Scientist: The target is phosphosulfolactate synthase: MTGSFLDLPQRGGKPRERGLTHVLDRGLSLAQVDGLIEVAGDAVDIVKLGWGTAVVTQNLEAKLARYRDHGIPVVLGGTLTELAIAQERVEGLVAWLRELGIAHVEISDGTIRLPHERKLALIERLAADFTVLSEVGSKDAERIMAPYVWVEQIERELAAGAWKVIAEARESGTAGIYRADGEVRMGLIDEIAHAIPPQRLLFEAPQREQQVWFLRRFGIDVNLGNIAPDDVLSLETLRRGLRSDTADTAMPDAARDAAREERERR

The starting nanobody, numbered sequentially, is: QVQLQESGGGLVQPGGSLRLSCAASGDISSILAVGWYRQSPGKQRELVATISRYGSTEHVYSVKGRFTISRENAKNAWYLQMNSLKPEDTGVYYCHAELDVEEDSWGQGTQVTVSS

Modelled complex:
């Protein structure tokens, strides 16, 4: 353990149920996967292979073995599940996930038109065999879902067997829980968190400012998703108070009071 | 439909105080949160503080401890109390309302100038 001379906010050991760092692998090579694991593997709780990239990844089984050998669960992107639904090939997807040794599945409906009752039945089916992450929210920055719809969908998807529900933001962090410029829709988040324990949610937060906002609002155990591989260590410094945005969480009480008084004088 | 009307801007010396007010009319129940934004000369508009309808507040780091956002329910009004003002706080301050199913609403802005 490097840095043992500091008293830092504690992180639970893996496997984690809260404080998840969910990484978006958009097509990393084995060398890049090895590099990520070497420097940041203890901070990675789950990796998503983006969209349908698993289907076109030449060395898929070798990549999965690398993550598995270091205790990092892999989930395939929800777009792949949506395609399987549209083609009536869900049981084919299930068989393929089993063959690959994948224990997690993501189900979303941002690409296809899927009646919510049908989605719930699919969540229940998938939860019999897998740890399910479902996803709620619109990928269209101009389509607005009322907060009560977000809450109702999330509640019903959890009741159907979802382990965590992803609050949609697109890869860029510019839709769903964010405005088109990436700013957090604070009012929406508060409506959701008022009704749903944040530990049951995974907030997609691809931008640093979004990560800071969630960490300051909900603490170091907030679940954050779509984290770029290059940003994993940066996020870990935010969680541990090793960066100015959150450094007060790692300060002794006296230093916190002095820093607060200095900011107030400015 | 929600309409926002700001007031309270002006010229103030460094170290001084101002209180901005934002009065809302129309469909108040659609407001999920109210925020204050500012635009300094030559810069992009930036968030200053927000308050949700459940009372949760956020203040950006540069104003934390000096500015306080609050709500007066009886008047459907929101306030930004600005203390210990600095020249870098100069700009146009906008009231913003996050709405449940409509596009957000913006006020027209009020000028704050901190100058000796």
């Amino acid at each position: 353990m490097t840095g043992s001379f500091l008293d830092l906010p504690q992180r639970g050991g893996k496997p984690r149920e809260r404080g998840l760092t969910h990484v978006l692998d958009r097509g990393l090579s084995l060398a890049q996967v090895d590099g990520l694991i070497e420097v940041a593997g203890d901070a990675v709780d789950i990796v998503k292979l983006g969209w349908g990239t698993a289907v076109v990844t030449q060395n898929l089984e070798a990549k999965l073995a690398r993550y598995r050998d270091h205790g990092i669960p892999v989930v395939l992107g929800g777009t792949l599940t949506e395609l399987a639904i549209a083609q009536e090939r869900v049981e084919g997807l299930v068989a393929w996930l089993r063959e690959l040794g994948i224990a997690h599945v993501e189900i979303s409906d941002g690409t296809i038109r899927l009646p919510h009752e049908r989605k719930l039945a699919l969540i229940e089916r998938l939860a019999a065999d897998f740890t399910v992450l479902s996803e709620v929210g619109s990928k269209d920055a101009e389509r607005i879902m009322a907060p009560y719809v977000w809450v109702e969908q999330i509640e019903r998807e959890l009741a159907a067997g979802a382990w965590k529900v992803i609050a949609e933001a697109r890869e860029s962090g510019t839709a769903g829980i964010y405005r088109a410029d990436g700013e957090v829709r604070m009012g929406l988040i508060d409506e959701i968190a008022h009704a749903i324990p944040p530990q049951r949610l995974l907030f997609e937060a691809p931008q640093r400012e979004q990560q800071v906002w969630f960490l300051r609002r909900f603490g170091i155990d907030v679940n954050l998703g779509n984290i770029a591989p290059d940003d994993v260590l940066s996020l870990e410094t935010l969680r541990r108070g090793l960066r100015s945005d959150t450094a007060d969480t790692a300060m002794p009480d006296a230093a916190r009071d002095a820093a607060r008084e200095e900011r107030e004088r400015r | 439909q929600v309409q926002l009307q700001e007031s309270g801007g002006g010229l103030v010396q460094p170290g001084g105080s101002l209180r901005l007010s934002c009065a809302a009319s129309g469909d108040i129940s659609s407001i999920l949160a109210v925020g204050w934004y500012r635009q300094s000369p030559g810069k992009q508009r930036e968030l200053v503080a927000t308050i949700s309808r459940y009372g949760s507040t956020e203040h950006v780091y540069s104003v934390k401890g000096r500015f306080t956002i609050s709500r007066e329910n009886a008047k459907n009004a929101w306030y930004l109390q600005m203390n210990s003002l600095k020249p870098e706080d100069t700009g146009v301050y906008y009231c913003h309302a996050e709405l449940d199913v409509e596009e957000d609403s913006w006020g027209q802005g009020t000028q704050v100038t901190v100058s000796s």

Everything said here about structures and binding comes from computational prediction rather than measurement.

What do Glu98→Gln and Asp100→Ser do in the binder's CDR3?

Colleague: Glu98 forms a salt bridge with target Arg179 and hydrogen bonds to the backbone of Met186, Gly187 and Leu188, while Asp100 rests against target Pro147. The variant is strongly disfavored by the calculation, and no reliable complex emerges. Those backbone groups may prefer a charged acceptor, though either mutation could be responsible.

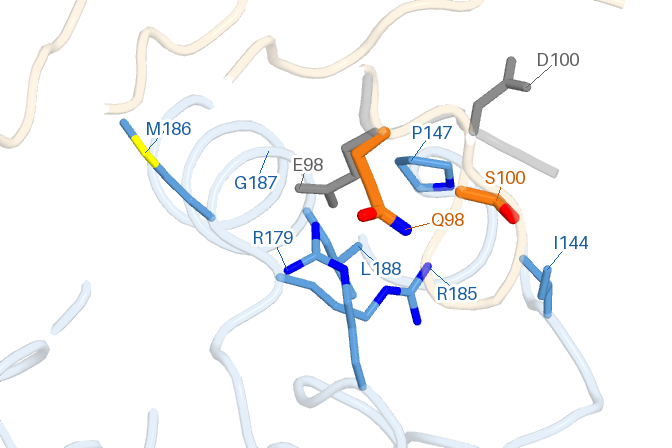
Glu98→Gln and Asp100→Ser overlaid on the parent pose near Pro147, Arg179 and Met186, with old side chains gray, new ones orange and target residues blue. In every panel, a dashed line is a polar contact in that particular model; the description keeps to bonds found in a majority of the models.

Scientist: What about Thr50→Pro in CDR2?

Colleague: Thr50 lies against target Met186. Proline is expected to enhance affinity, and this becomes the parent sequence. The methionine contact persists, and binder Glu58 gains a hydrogen bond to target Trp213. A nonpolar ring plausibly suits methionine better than a hydroxyl does.

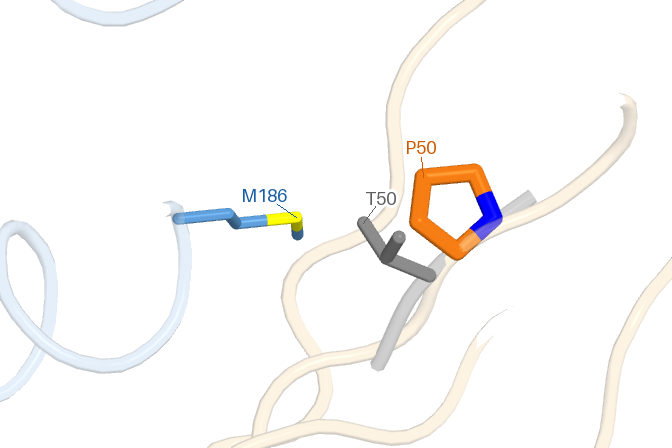
Thr50→Pro beside target Met186.

Scientist: And Tyr54→Arg?

Colleague: This CDR2 tyrosine touches target Asp190, Glu191 and His194, hydrogen bonding to Glu191. The mutation is expected to reduce affinity sharply, and the binder cannot be placed with confidence. Arginine would seem to suit acidic neighbors, so the contacts don't explain its failure in this parent sequence.

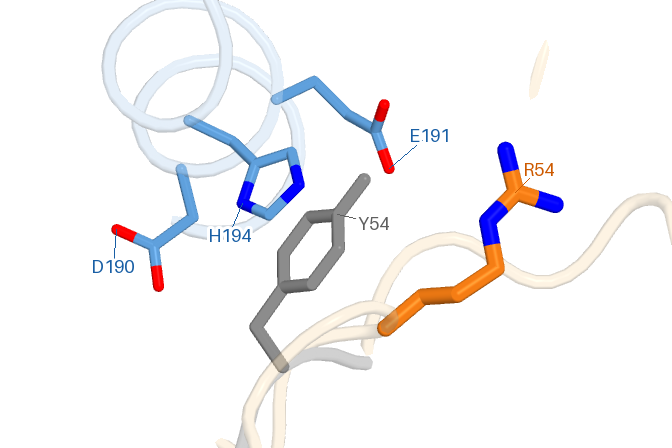
Tyr54→Arg overlaid on the parent pose near target Asp190, Glu191 and His194.

Scientist: How does Leu32→Tyr with Ser52→Trp fare?

Colleague: Leu32, in CDR1, meets target Pro147, Gly187 and Glu191, and Ser52, in CDR2, hydrogen bonds to Asp190. The calculation heavily disfavors the pair and finds no dependable pose. One or both rings may be too bulky so close to the target helix.

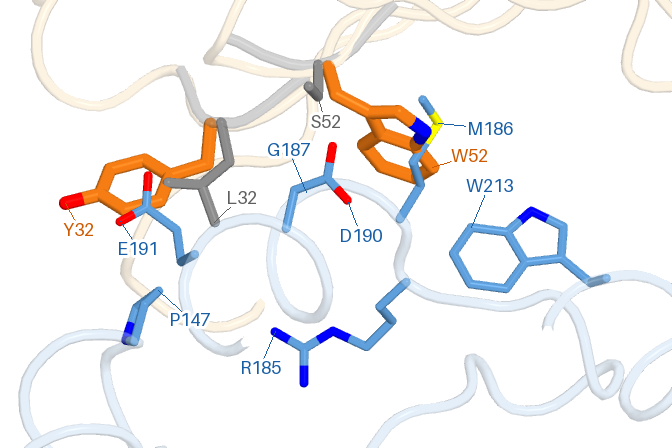
Leu32→Tyr and Ser52→Trp overlaid on the parent pose near target Pro147, Gly187 and Asp190.

Scientist: What does Ser52→Asp do?

Colleague: It replaces the hydroxyl that bonds to target Asp190, and is expected to reduce affinity greatly. Two carboxylates now sit together, and binder Tyr54 and Ser56 also lose their contacts with Asp190. Charge repulsion is the likely cause.

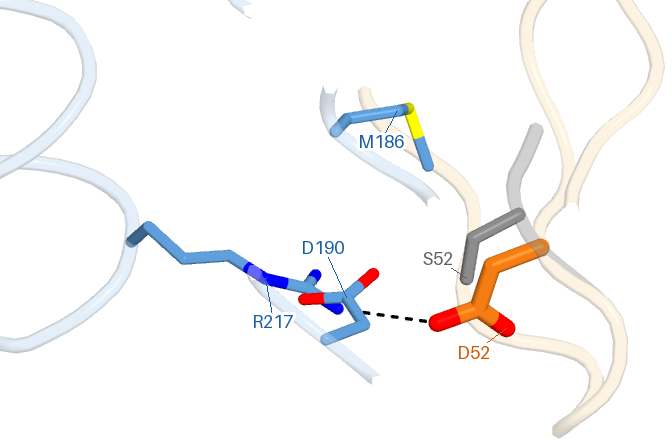
Ser52→Asp near target Met186, Asp190 and Arg217.

Scientist: And Ser52→Gly with Asp104→Glu?

Colleague: Ser52 bonds to target Asp190, and Asp104, in CDR3, forms a salt bridge with target Arg179. This variant is strongly disfavored, with no convincing pose. Losing the hydroxyl may be costly, but the longer acid at 104 could also contribute.

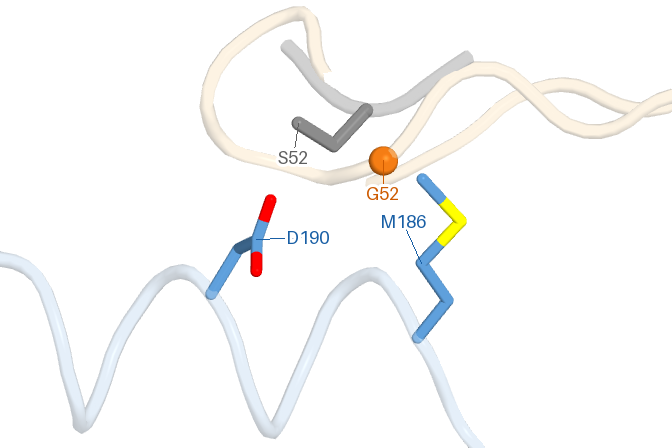
Ser52→Gly overlaid on the parent pose near target Met186 and Asp190.

Scientist: What happens with Leu32→Arg and Arg53→Gln?

Colleague: Leu32 sits against target Pro147 and Gly187, while Arg53, in CDR2, pairs with target Glu191. Together the mutations are expected to reduce affinity severely, and the binding geometry is uncertain. They put a charge at a largely nonpolar contact and remove a salt bridge partner, either of which could hurt.

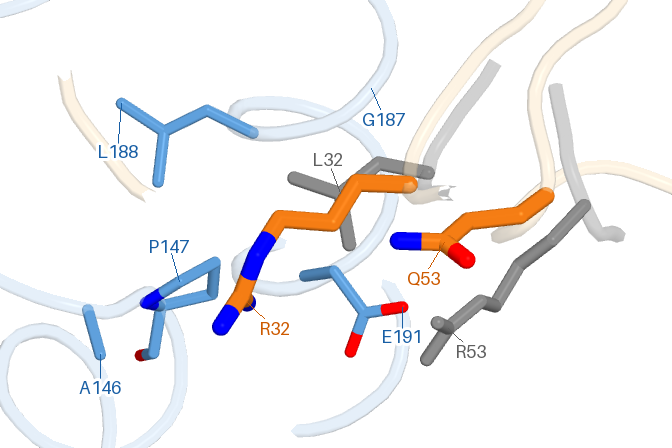
Leu32→Arg and Arg53→Gln overlaid on the parent pose near target Pro147, Gly187 and Glu191.

Scientist: How about Tyr54→Gly?

Colleague: The tyrosine spans target Asp190, Glu191 and His194. Glycine is strongly disfavored by the calculation, which yields no trustworthy complex. This position probably needs a side chain that reaches along the helix.

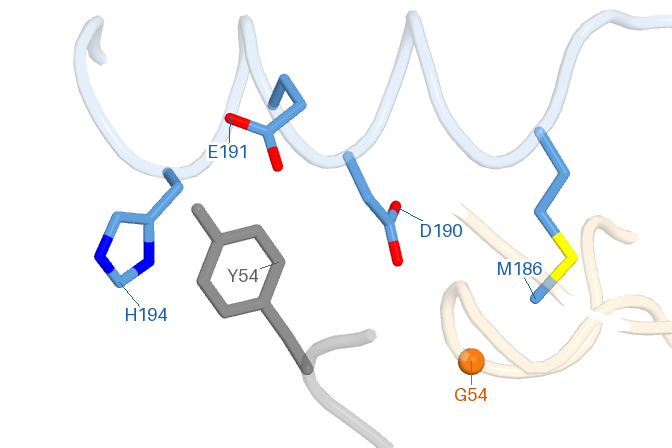
Tyr54→Gly overlaid on the parent pose near target Asp190, Glu191 and His194.

Scientist: What about Ser56→Glu and Glu58→Asp, further along CDR2?

Colleague: Ser56 hydrogen bonds to target Asp190, and Glu58 to target Trp213. The calculation disfavors this variant. Glu56 gains a salt bridge with target Arg217 but also lies against Asp190, and the shorter Asp58 makes no lasting contact. Lost reach and neighboring acids may outweigh the new bridge.

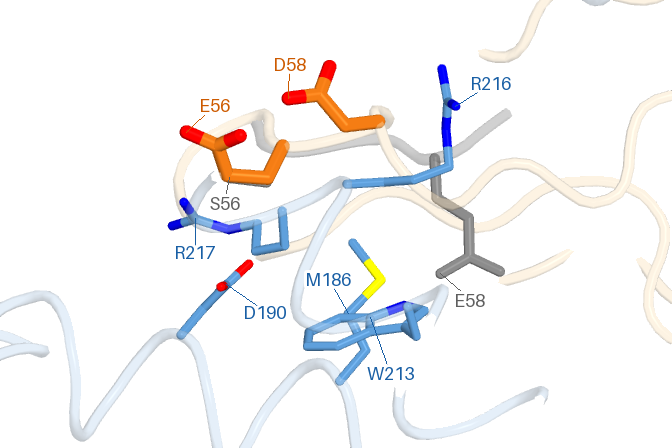
Ser56→Glu and Glu58→Asp near target Asp190, Trp213 and Arg217.

Scientist: And Ile51→Ser?

Colleague: Ile51, in CDR2, only grazes target Met186. Serine is expected to reduce affinity markedly, and no reliable pose remains. So faint a contact doesn't explain that; perhaps isoleucine supports the loop from within the nanobody.

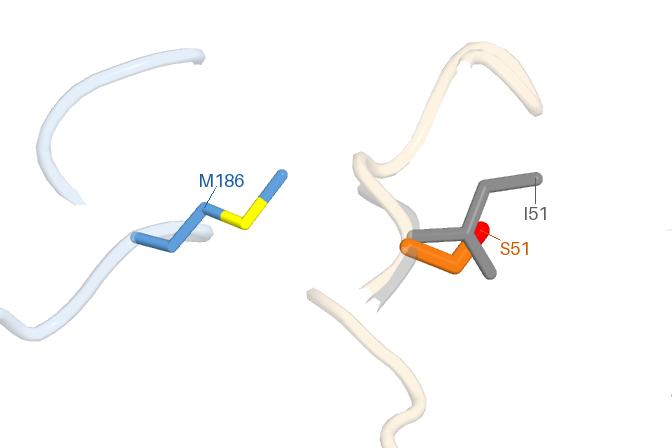
Ile51→Ser overlaid on the parent pose near target Met186.

Scientist: What comes of Ser52→Thr together with Tyr54→Arg?

Colleague: In the parent sequence, still carrying only Thr50→Pro, Ser52 bonds to target Asp190 and Tyr54 to Glu191. The pair is strongly favored by the calculation, and both mutations are kept.

Thr52 retains the hydrogen bond and adds contacts with target Met186 and Gly187. Arg54 forms a salt bridge with Glu191 and a hydrogen bond to His194. Meanwhile, binder Leu32 loses touch with Glu191, and binder Glu98 loses its bridge to Arg179. Since Tyr54→Arg alone fares badly, threonine's extra methyl may seat the loop so that arginine can engage. No variant shows what threonine does alone.

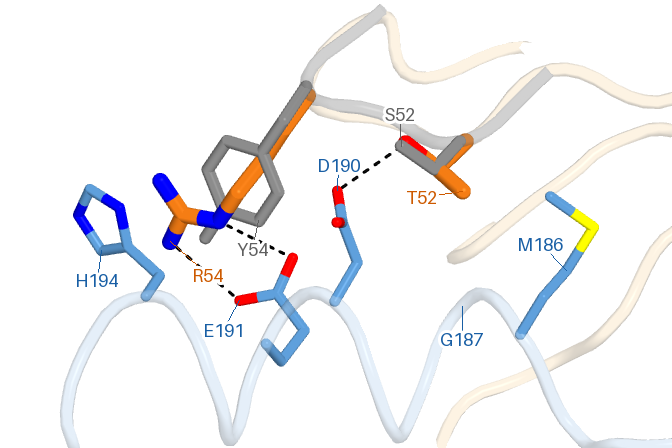
Ser52→Thr and Tyr54→Arg near target Met186, Asp190, Glu191 and His194.

Scientist: How do Ser56→Leu and Glu58→Leu compare with that?

Colleague: The old residues hydrogen bond to target Asp190 and Trp213, respectively. The leucines are expected to enhance affinity and join the parent sequence. Leu56 lies against target Asp190 and Arg217, and Leu58 against Met186 and Trp213. Nonpolar packing seems to repay the lost bonds, though neither leucine can be credited separately. Binder Glu103 also ends up near the like-charged target Glu142.

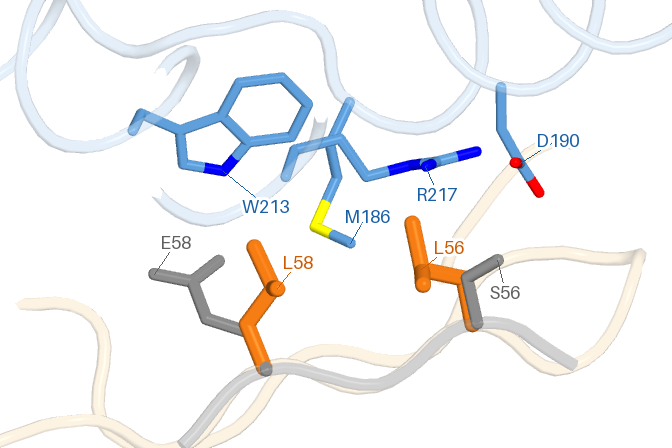
Ser56→Leu and Glu58→Leu near target Met186, Asp190, Trp213 and Arg217.

Scientist: And Leu32→Ile with Leu56→Glu?

Colleague: Leu32 touches target Pro147 and Gly187, and Leu56 touches Asp190 and Arg217. This variant is disfavored by the calculation. Ile32 loses Pro147, and Glu56 brings its charge close to Asp190; either could explain the decline. Binder Tyr37 also loses a hydrogen bond to target Glu183, and target Met186 trades binder Leu58 for Leu47.

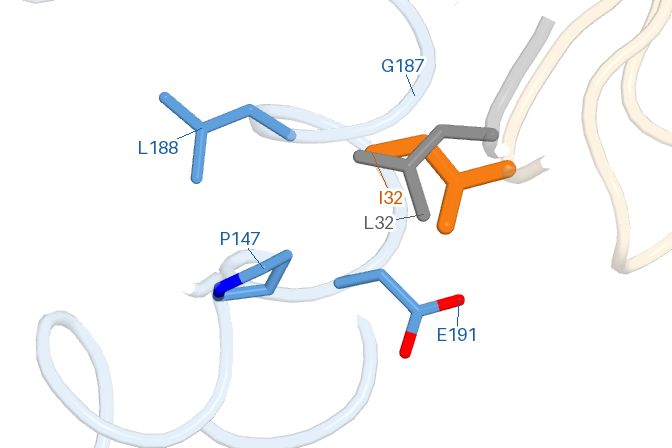
Leu32→Ile near target Pro147 and Gly187.

Scientist: What about Arg54→Thr with Leu56→Ser?

Colleague: Arg54 engages target Glu191 and His194, while Leu56 covers Asp190 and Arg217. The change is expected to reduce affinity greatly. Both new hydroxyls bond to Asp190, but the other contacts disappear, and binder Leu58 leaves target Met186. The short side chains probably cover too little surface.

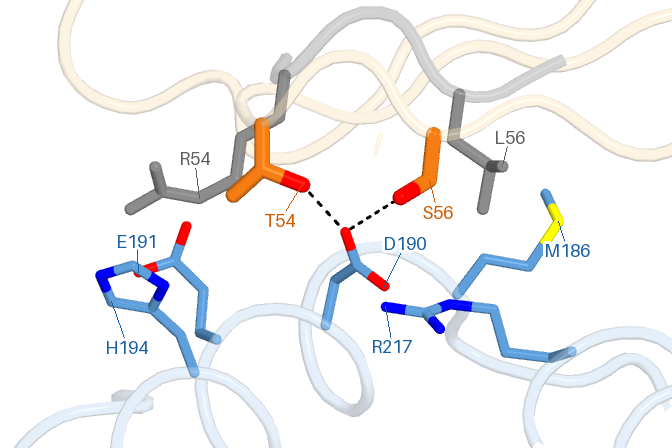
Arg54→Thr and Leu56→Ser near target Asp190, Glu191, His194 and Arg217.

Scientist: Which design comes out best overall?

Colleague: The one carrying Thr50→Pro, Ser52→Thr, Tyr54→Arg, Ser56→Leu and Glu58→Leu. It is strongly favored over the start, with a confidently predicted interface: QVQLQESGGGLVQPGGSLRLSCAASGDISSILAVGWYRQSPGKQRELVAPITRRGLTLHVYSVKGRFTISRENAKNAWYLQMNSLKPEDTGVYYCHAELDVEEDSWGQGTQVTVSS

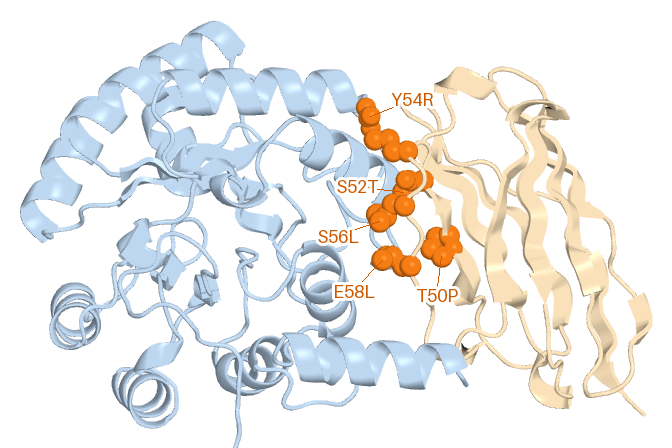
The final complex, with the target pale blue, the binder pale orange and the mutated side chains as orange spheres.

Scientist: So what does this target want from a binder?

Colleague: The predictions favor a CDR2 fitted to the target helix from Met186 to His194. That means proline at binder position 50 and leucine at 58 around Met186, with another leucine at 56 beside target Arg217. They favor a small hydroxyl at 52 for target Asp190, and arginines at 53 and 54 for Glu191, with Arg54 favored only alongside Thr52. Elsewhere, the best design keeps Leu32 against target Pro147, Glu98 on the helix backbone and framework Tyr37 bonded to target Arg179 and Glu183.

They argue against an acid at 52, serine at 51 and glycine at 54. Less certainly, because the mutations come in pairs, they also discourage tryptophan or glycine at 52, an acid at 56, and replacing Leu32, Arg53 or Glu98.